# Replacement Trials on a 92-Residue Minibinder Against a Bacterial N-Acetyltransferase

The target is an N-acetyltransferase from Bacteria; the sequence shown may be one domain of it.

Target sequence: MSGYFRLKIDVESELELISQSRADELFDLIEDNREYLKEWLPWLDNNRYFQNTIDFIKISQIQYERNETVQFALMYKGKVAGVVGYHRIDWLNRSTSIGYWLGEQYQGKGLIAKSCSKVLDYSFGRMGLNRIEIRCATENLKSRAIPKRLGFKEEGLIREAEWLYDHFVDHVVYGMLESEWLNNDRLVINP

Starting binder sequence: GDDEFEEEMEELIEEAEELVEEMRELKRDGDDDDNDEILQEVQRELADLLIELVSLVDSNPSSPSVPAYDKKVSDFLYEYIMMFFGMSFVVS

Folding the sequences together gives this model.
């Protein structure tokens, strides 16, 4: 029964727990955006073939059933537009980090910011987490705009944090606490 | 019993460790088309092996060694995702 969980974003978009029913569409999206995504994502060479997407989805579903991660397909007007997900969830410390990517053709619609907002609602509500991180390469200005727009605190720099094909990149760390999210001038209604 | 479960777990874990090391070596050298095909085969084999490890743990819920093996399996699943899908993200 994995793959049925969803978080509604708005009338045109939702986060759908990743499943094999979206495997073809996800692989096609990656292929259509490969060079664009390689600018900041280090894993494109590990996902050259359709079977790689099949295996990613299978492992992701296993991890979801084990309460270790959650990976969503970002659906826009019924099509896979990208991925939003959790890294390893630290249940003892009630903390995790989230990541996201979007096909180039889906830019400029606020999809990632809206998705992250719903993920924060779910994380602080139903999951009972206290802290969410977003890490961005320092020069990835588009990625950094998301935590800034959502009010995350810039907490530090981790030098040479990630190998990106042929060079190291630094990461900037953004953090959001449950108390900070709930203290916005809007009510946070957890489903 | 437990001896058979533990022996099978240790064998599969050792095999998974070898596959992970092979993938790391292939990624460091990975601009060759032949390496790409080999990397694909190793990644597929590792994914199948991790699924087998999960199944074995799940089939032996009463074994007193399950908690330690369950943790090792979780670490492999995480390493698989993080090694091949990274920590950084592109946002538009």
């Amino acid at each position: 029964m994995s793959g049925y969980f969803r978080l509604k974003i708005d009338v045109e978009s939702e986060l759908e727990l990743i499943s094999q029913s979206r495997a073809d569409e996800l692989f096609d999206l990656i292929e259509d955006n490969r060079e664009y995504l390689k600018e900041w994502l280090p894993w494109l060479d590990n996902n050259r073939y359709f079977q790689n997407t099949i295996d990613f989805i299978k492992i992701s579903q296993i991890q979801y059933e084990r309460n270790e991660t959650v990976q969503f397909a970002l659906m826009y007007k019924g099509k896979v537009a990208g991925v939003v997900g959790y890294h390893r969830i630290d249940w003892l410390n009630r903390s995790t980090s989230i990541g996201y990517w979007l096909g180039e053709q889906y830019q400029g619609k606020g999809l990632i910011a809206k998705s992250c907002s719903k993920v924060l609602d779910y994380s602080f509500g139903r999951m009972g987490l206290n802290r969410i991180e977003i890490r961005c390469a320092t020069e990835n200005l588009k990625s950094r705009a998301i935590p800034k727009r959502l009010g995350f605190k810039e907490e530090g720099l981790i030098r040479e944090a990630e190998w990106l094909y042929d060079h190291f990149v630094d990461h900037v760390v953004y953090g959001m606490l449950e108390s900070e999210w709930l203290n916005n001038d809007r009510l946070v209604i957890n489903p | 019993g437990d001896d058979e479960f533990e022996e099978e777990m240790e064998e599969l874990i050792e095999e998974a460790e070898e596959l992970v090391e092979e993938m790391r070596e292939l990624k460091r050298d990975g601009d060759d088309d032949d390496n790409d095909e080999i990397l694909q085969e190793v990644q597929r084999e590792l994914a199948d092996l991790l699924i087998e490890l999960v199944s074995l743990v799940d089939s032996n819920p009463s074994s007193p060694s399950v908690p330690a093996y369950d943790k090792k399996v979780s670490d492999f699943l995480y390493e698989y995702i993080m090694m091949f899908f990274g920590m950084s993200f592109v946002v538009s």

All structures and all effects on binding reported here are computed, the latter from a structure prediction model's own assessment of the interface; none is measured.

## 1. Trial 1: F84N/F85M

Both replacements fall near the end of the binder's helix 3 and the start of the loop after it. In the starting design, F84 packs against the target's N46, while F85 packs against F56 and its backbone hydrogen-bonds to W43.

Grafting F84N/F85M onto the starting design is predicted to leave its grip on the target unchanged. N84 makes only slight contact around W43, N46 and N47, whereas M85 packs on I30, W43 and F56. The backbone of G86 now bonds to W43, but K27 and Q43 lose their hydrogen bonds to N46. Probably M85, still large and hydrophobic, keeps the pocket filled. The starting design remains the best.

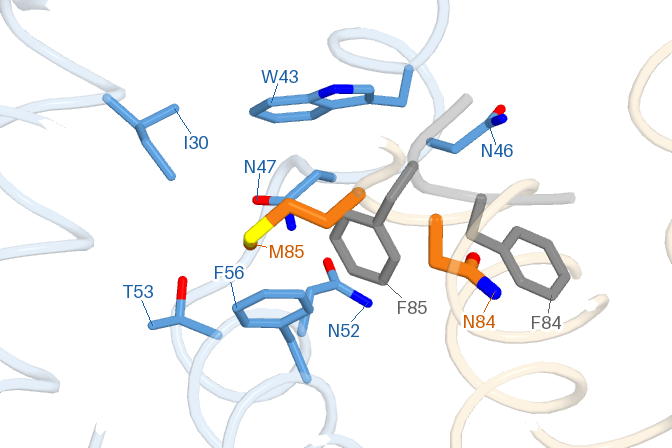
Close-up of F84N/F85M, with the old side chains gray, the new ones orange and target residues including W43, N46 and F56 blue. These views use one predicted model apiece and draw its polar contacts as dashes; the description keeps to bonds found in a majority of the models.

## 2. Trial 2: D36W/R44G/I81F/V90Y

D36 and R44 sit on the binder's helix 2, I81 on helix 3 and V90 in the C-terminal loop. D36 forms a salt bridge with the target's R48, R44 packs on Q51, I81 on F56 and I59, and V90 on W40 and L41.

The binder with D36W/R44G/I81F/V90Y should, by prediction, bind the target as avidly as the best design so far, which stays in place. W36 packs on D45 and R48, G44 has almost no contact, and F81 reaches F56, Q71 and H87. Y90 packs on Y100, I112, K142 and S143. The new aromatic contacts may offset the lost charge pair and the lost arginine.

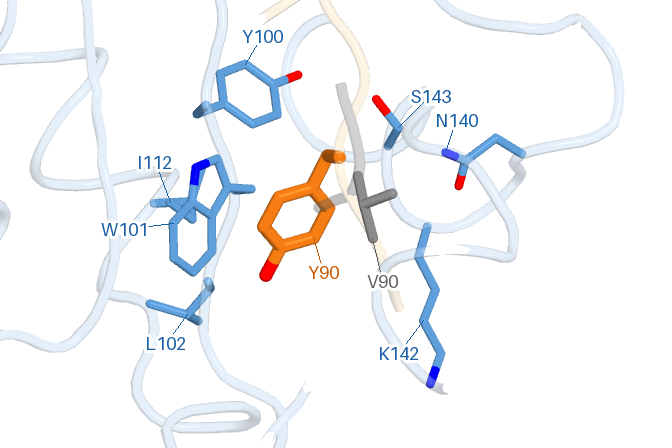
Close-up of V90Y, with target residues including Y100, I112, K142 and S143.

## 3. Trial 3: K27Y/L39M/M83F/V90A

K27 is on helix 1, L39 on helix 2, M83 on helix 3 and V90 in the C-terminal loop. K27 hydrogen-bonds to the target's N46; L39 and M83 lie close to N46 without firm contact; V90 packs on W40 and L41.

K27Y/L39M/M83F/V90A is predicted to leave the binder's hold on the target as it was, so nothing is carried forward. Y27 packs on N46 and W163, F83 packs on N46, and A90 shifts to Y100. Q43 exchanges its contacts with N46 for a hydrogen bond to N52. Contacts are largely traded rather than added, which fits the flat result.

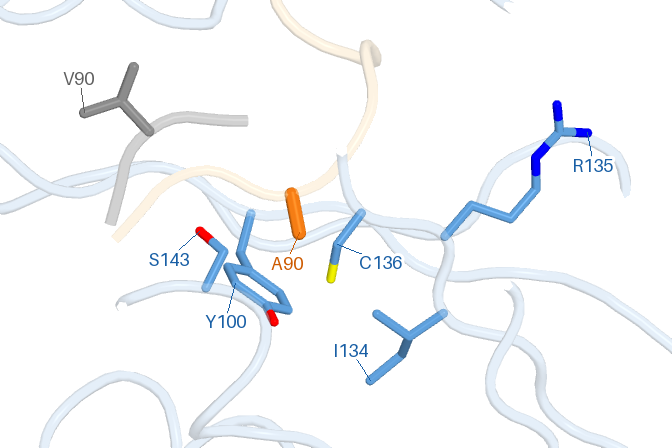
Close-up of V90A, the old binder laid onto the new pose, with target residues including Y100, R135 and S143.

## 4. Trial 4: D31H/Q40N/F84N/S88Y

D31 lies in the loop before helix 2 and has no steady contact. Q40, on helix 2, packs on the target's Y49 and hydrogen-bonds to N52. F84, on helix 3, packs on N46, and S88, in the C-terminal loop, has only passing contact with L41, E162 and H171.

With D31H/Q40N/F84N/S88Y in place, binding to the target is predicted to be stronger than for the best design so far. All four replacements are carried forward.

H31 packs on R48, N40 keeps both contacts of Q40, and N84 makes only slight contact. Y88 packs on Q71, V83, G99, Y100 and W101 and hydrogen-bonds to Q71. This broad aromatic contact, where a small serine had little, is the likeliest source of the gain, although no variant isolates it.

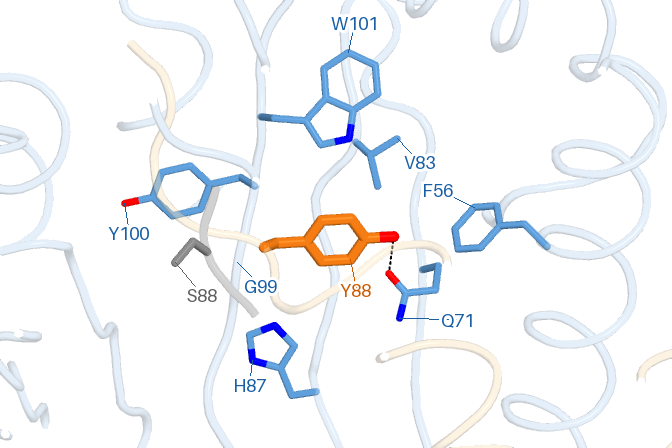
Close-up of S88Y, the old binder laid onto the new pose, with target residues including Q71, V83, H87, Y100 and W101.

## 5. Trial 5: D36N/S92E

D36, on helix 2, holds its salt bridge with the target's R48. S92, the binder's last residue, packs on K142.

Binding-wise, the D36N/S92E variant is predicted to be unchanged, and the best design so far stays. N36 still packs on R48 but, being uncharged, cannot form the salt bridge. E92 packs on I112 and I146, and H31 gains a hydrogen bond to N46. Y88 now packs on H87 instead of V83, G99 and Y100. The charge pair at position 36 therefore seems dispensable, at least in this combination.

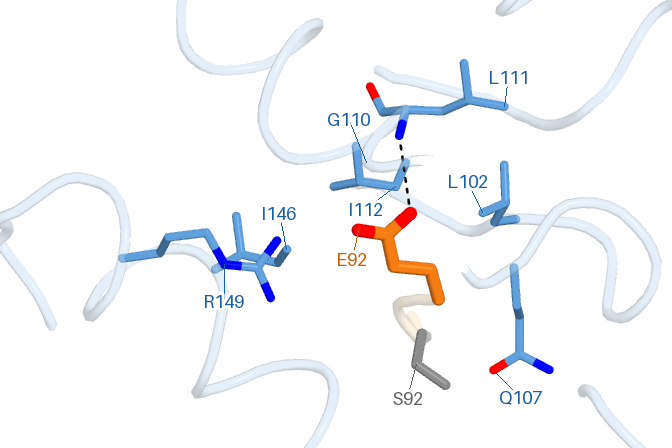
Close-up of S92E, with target residues including G110, I112, I146 and R149.

## 6. Trial 6: D36N/L77F/F89Y/S92K

D36 pairs with the target's R48. L77, on helix 3, packs on I59, Q63 and R66. In the C-terminal loop, F89 packs on R135, E162 and H171, and S92 on K142.

Assuming the binder acquires D36N/L77F/F89Y/S92K, its complex with the target is predicted to be far less stable than that of the best design so far, which is kept. F77 touches I59, I62 and Q63 but no longer R66. Y89 contacts only H171, and K92 remains beside K142, placing two positive charges together. Hydrogen bonds from Q43 to N52 and from S74 to R66 also disappear. Any of these changes could contribute; the trial cannot separate them.

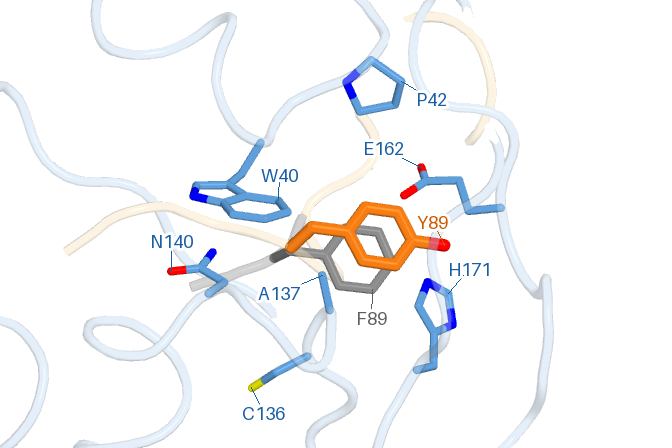
Close-up of F89Y, with target residues including C136, N140, E162 and H171.

## 7. Trial 7: V54T/K71L

V54, on helix 2, packs on the target's I62. K71, on helix 3, lies loosely near R88.

Grafting V54T/K71L onto the best design so far is predicted to leave its grip on the target unchanged, and neither replacement is kept. T54 makes only light contact with I62 and R66, and L71 has no steady contact. L39 now packs on N46, while Y88 no longer packs on V83. Position 71 probably matters little, since neither side chain there engages the target firmly.

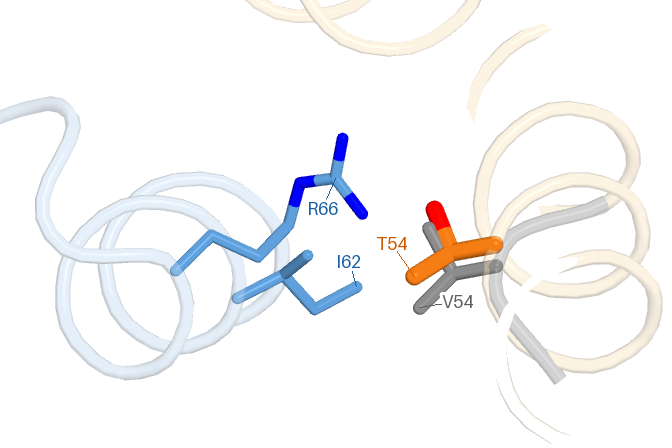
Close-up of V54T, with the target's I62 and R66.

## 8. Trial 8: R44H/V91P

R44, on helix 2, packs on the target's Q51. V91, in the C-terminal loop, packs on Y36, L37, L41 and W101.

The binder with R44H/V91P should, by prediction, bind the target more avidly than the best design so far. Both replacements are carried forward.

H44 still packs on Q51 and adds hydrogen bonds to Q51 and D55. P91 has no steady contact, and L39 now packs on N46. The polar contacts of H44 plausibly help, but the pair was not tested apart, and the contacts alone do not explain why losing those of V91 is tolerated.

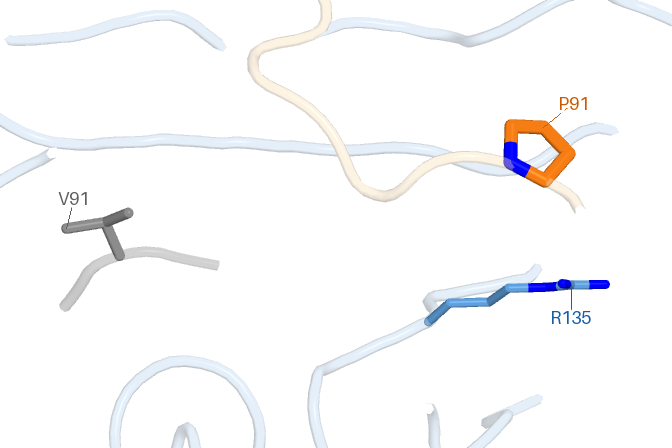
Close-up of V91P, the old binder laid onto the new pose, with the target's R135.

## 9. Trial 9: M83F/F89G

M83, near the end of helix 3, makes slight contact with the target's N46. F89, in the C-terminal loop, packs on R135 and C136.

M83F/F89G is predicted to leave the hold on the target just as it was, and the best design so far stands. F83 packs on N46, and its backbone hydrogen-bonds there. G89 has no side chain to pack, but its backbone bonds to R135 and N140. These backbone bonds may compensate for the missing ring.

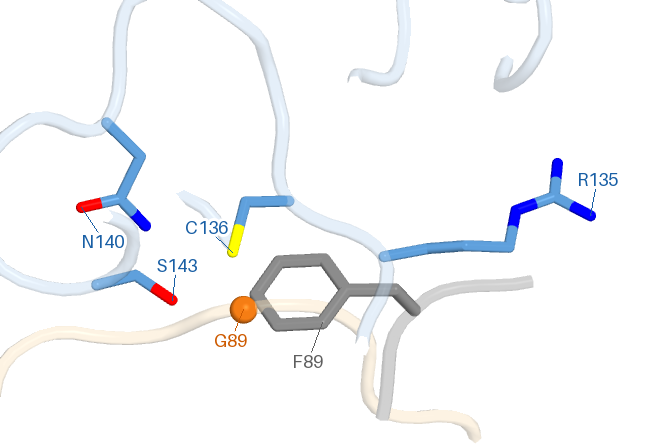
Close-up of F89G, the old binder laid onto the new pose, with the target's R135, C136, N140 and S143.

## 10. Trial 10: L39E/D70A/M87I/F89Y

L39, on helix 2, packs on the target's N46. D70, at the start of helix 3, forms a salt bridge and a backbone hydrogen bond with R66. In the C-terminal loop, M87 packs on V83, and F89 on R135 and C136.

With L39E/D70A/M87I/F89Y in place, binding to the target is predicted to be far weaker than for the best design so far, which is retained. E39 comes near D45, a like charge, and A70 loses both bonds to R66. I87 moves to Q71, H87 and G99, and Y89 to Y100 and W101. Losing the charge pair at R66 is a probable contributor, though not an isolated one.

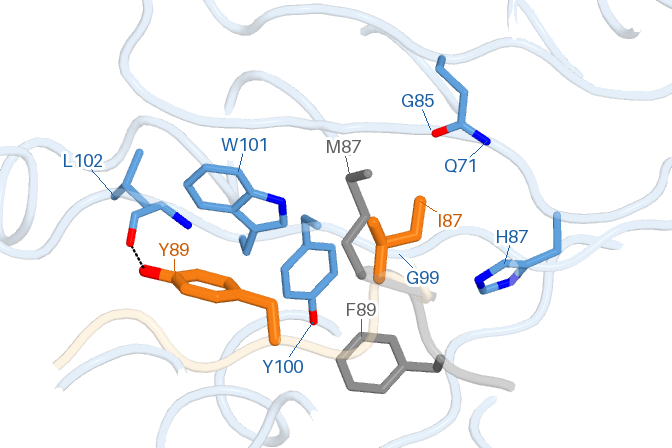
Close-up of M87I/F89Y, the old binder laid onto the new pose, with target residues including Q71, H87, G99, Y100 and W101.

## 11. Trial 11: Q43M/M83F

Q43, on helix 2, hydrogen-bonds to the target's N52 and to the backbone of N46. M83, on helix 3, lies near N46.

Binding-wise, the Q43M/M83F variant is predicted to be unchanged, and the best design so far remains. M43 cannot replace the side-chain hydrogen bonds and makes only light contact. F83 packs on N46, K27 gains a hydrogen bond to N46, and N84 gains one to the backbone of N52. These new contacts may cover the loss.

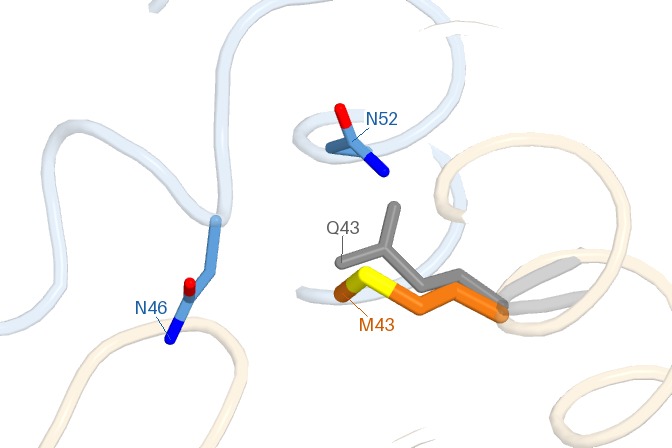
Close-up of Q43M, with the target's N46 and N52.

## 12. Trial 12: K71E/Y78D

Both residues are on helix 3. K71 has no steady contact, and Y78 packs on the target's R88.

Assuming the binder acquires K71E/Y78D, the complex is predicted to be as stable as before, so the best design so far is kept. E71 comes only loosely near R88. D78 still packs on R88, while the backbone hydrogen bond from S74 to R88 is lost. An acidic residue suits an arginine neighbor, which may make up for the lost ring.

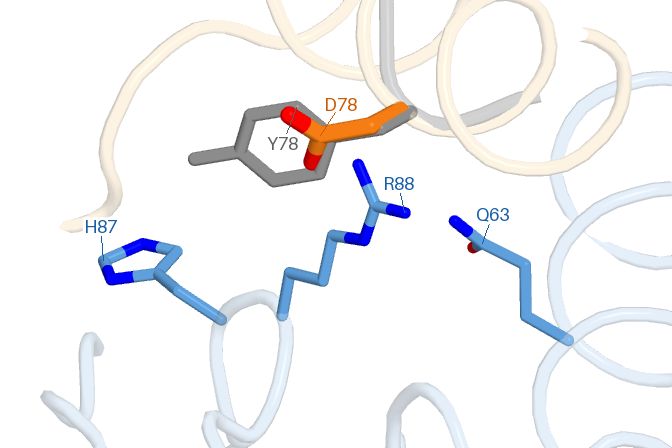
Close-up of Y78D, with the target's Q63, H87 and R88.

## 13. Trial 13: S74A/Y78D

S74, on helix 3, hydrogen-bonds to the target's R66 and E68, and its backbone bonds to R88. Y78 packs on R88.

Grafting S74A/Y78D onto the best design so far is predicted to leave its grip on the target unchanged; neither replacement is adopted. A74 lacks the hydroxyl and keeps only light contact, while D78 again packs on R88. V90 gains a backbone hydrogen bond with Y100. The S74 hydrogen bonds appear replaceable in this setting.

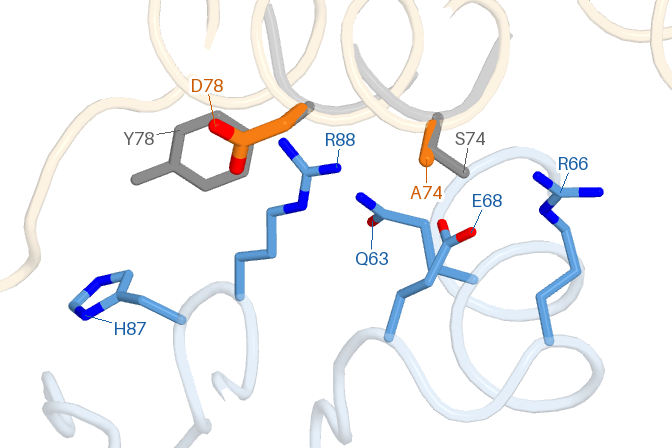
Close-up of S74A/Y78D, with target residues including R66, E68 and R88.

## 14. Trial 14: D70Q/S92E

D70, on helix 3, bonds to the target's R66 through both charge and backbone. S92, at the C-terminus, has no steady contact.

The binder with D70Q/S92E should, by prediction, bind the target as avidly as the best design so far, which is unchanged. Q70 gives up the charge but keeps hydrogen bonds to R66 from its side chain and backbone. E92 forms a salt bridge with R149 and packs on G110, I112 and I146. The new charge pair may offset the one lost at R66.

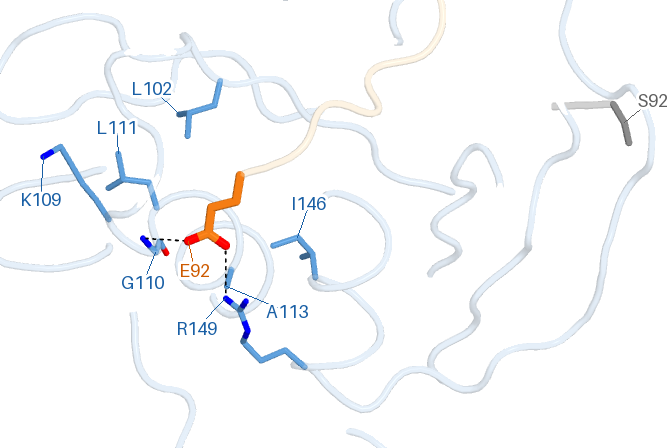
Close-up of S92E, the old binder laid onto the new pose, with target residues including G110, I146 and R149.

## 15. Trial 15: E37G/D70E/Y80A/M87L

E37, on helix 2, lies near the target's Y49. On helix 3, D70 bonds to R66 and Y80 packs on I59. M87, in the C-terminal loop, packs on V83.

E37G/D70E/Y80A/M87L is predicted to leave the binder's hold on the target much looser than that of the best design so far. E70 keeps the salt bridge but loses the backbone hydrogen bond. A80 hardly meets I59, and L87 turns from V83 to F56. The smaller side chain at position 80 probably costs hydrophobic contact, but the four effects cannot be separated.

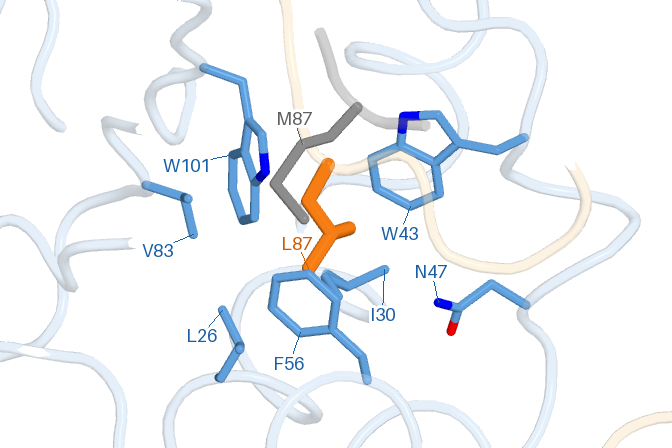
Close-up of M87L, with target residues including W43, F56 and V83.

## The final design

The overall best is the design from trial 8: the starting binder with D31H/Q40N/F84N/S88Y and R44H/V91P. It is predicted to bind better than the start.

Final binder sequence: GDDEFEEEMEELIEEAEELVEEMRELKRDGHDDDNDEILNEVQHELADLLIELVSLVDSNPSSPSVPAYDKKVSDFLYEYIMMNFGMYFVPS

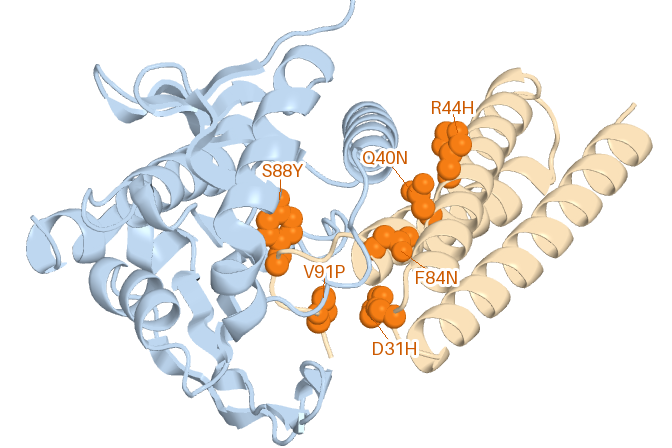
The whole final complex, with the target pale blue, the binder pale orange and the side chains that differ from the start shown as orange spheres.

## What this target wants from a binder

The predictions favor a helix 3 with hydrophobic residues, L77, Y80 and I81, against the target's I59 and F56. They also favor D70 beside R66: glutamine is tolerated there alongside S92E, while alanine and glutamate appear only in much weaker combinations. On helix 2, small polar side chains suit the N46 to D55 stretch, with N40 and Q43 at N52 and H44 at Q51 and D55, although Q43M costs nothing visible alongside M83F.

In the C-terminal loop, a large aromatic at position 88 is favored near H87 and G99. F89 is best left alone: F89Y occurs in two of the three much weaker variants, though never by itself, while glycine is tolerated alongside M83F. Changes at L77, Y80 and M87 also occur only in much weaker combinations, so they call for caution rather than a firm verdict.

Positions 36, 71, 78, 83 and 90 look more permissive. What the predictions advise against is shrinking the hydrophobic face, placing like charges together, and changing several anchoring residues at once.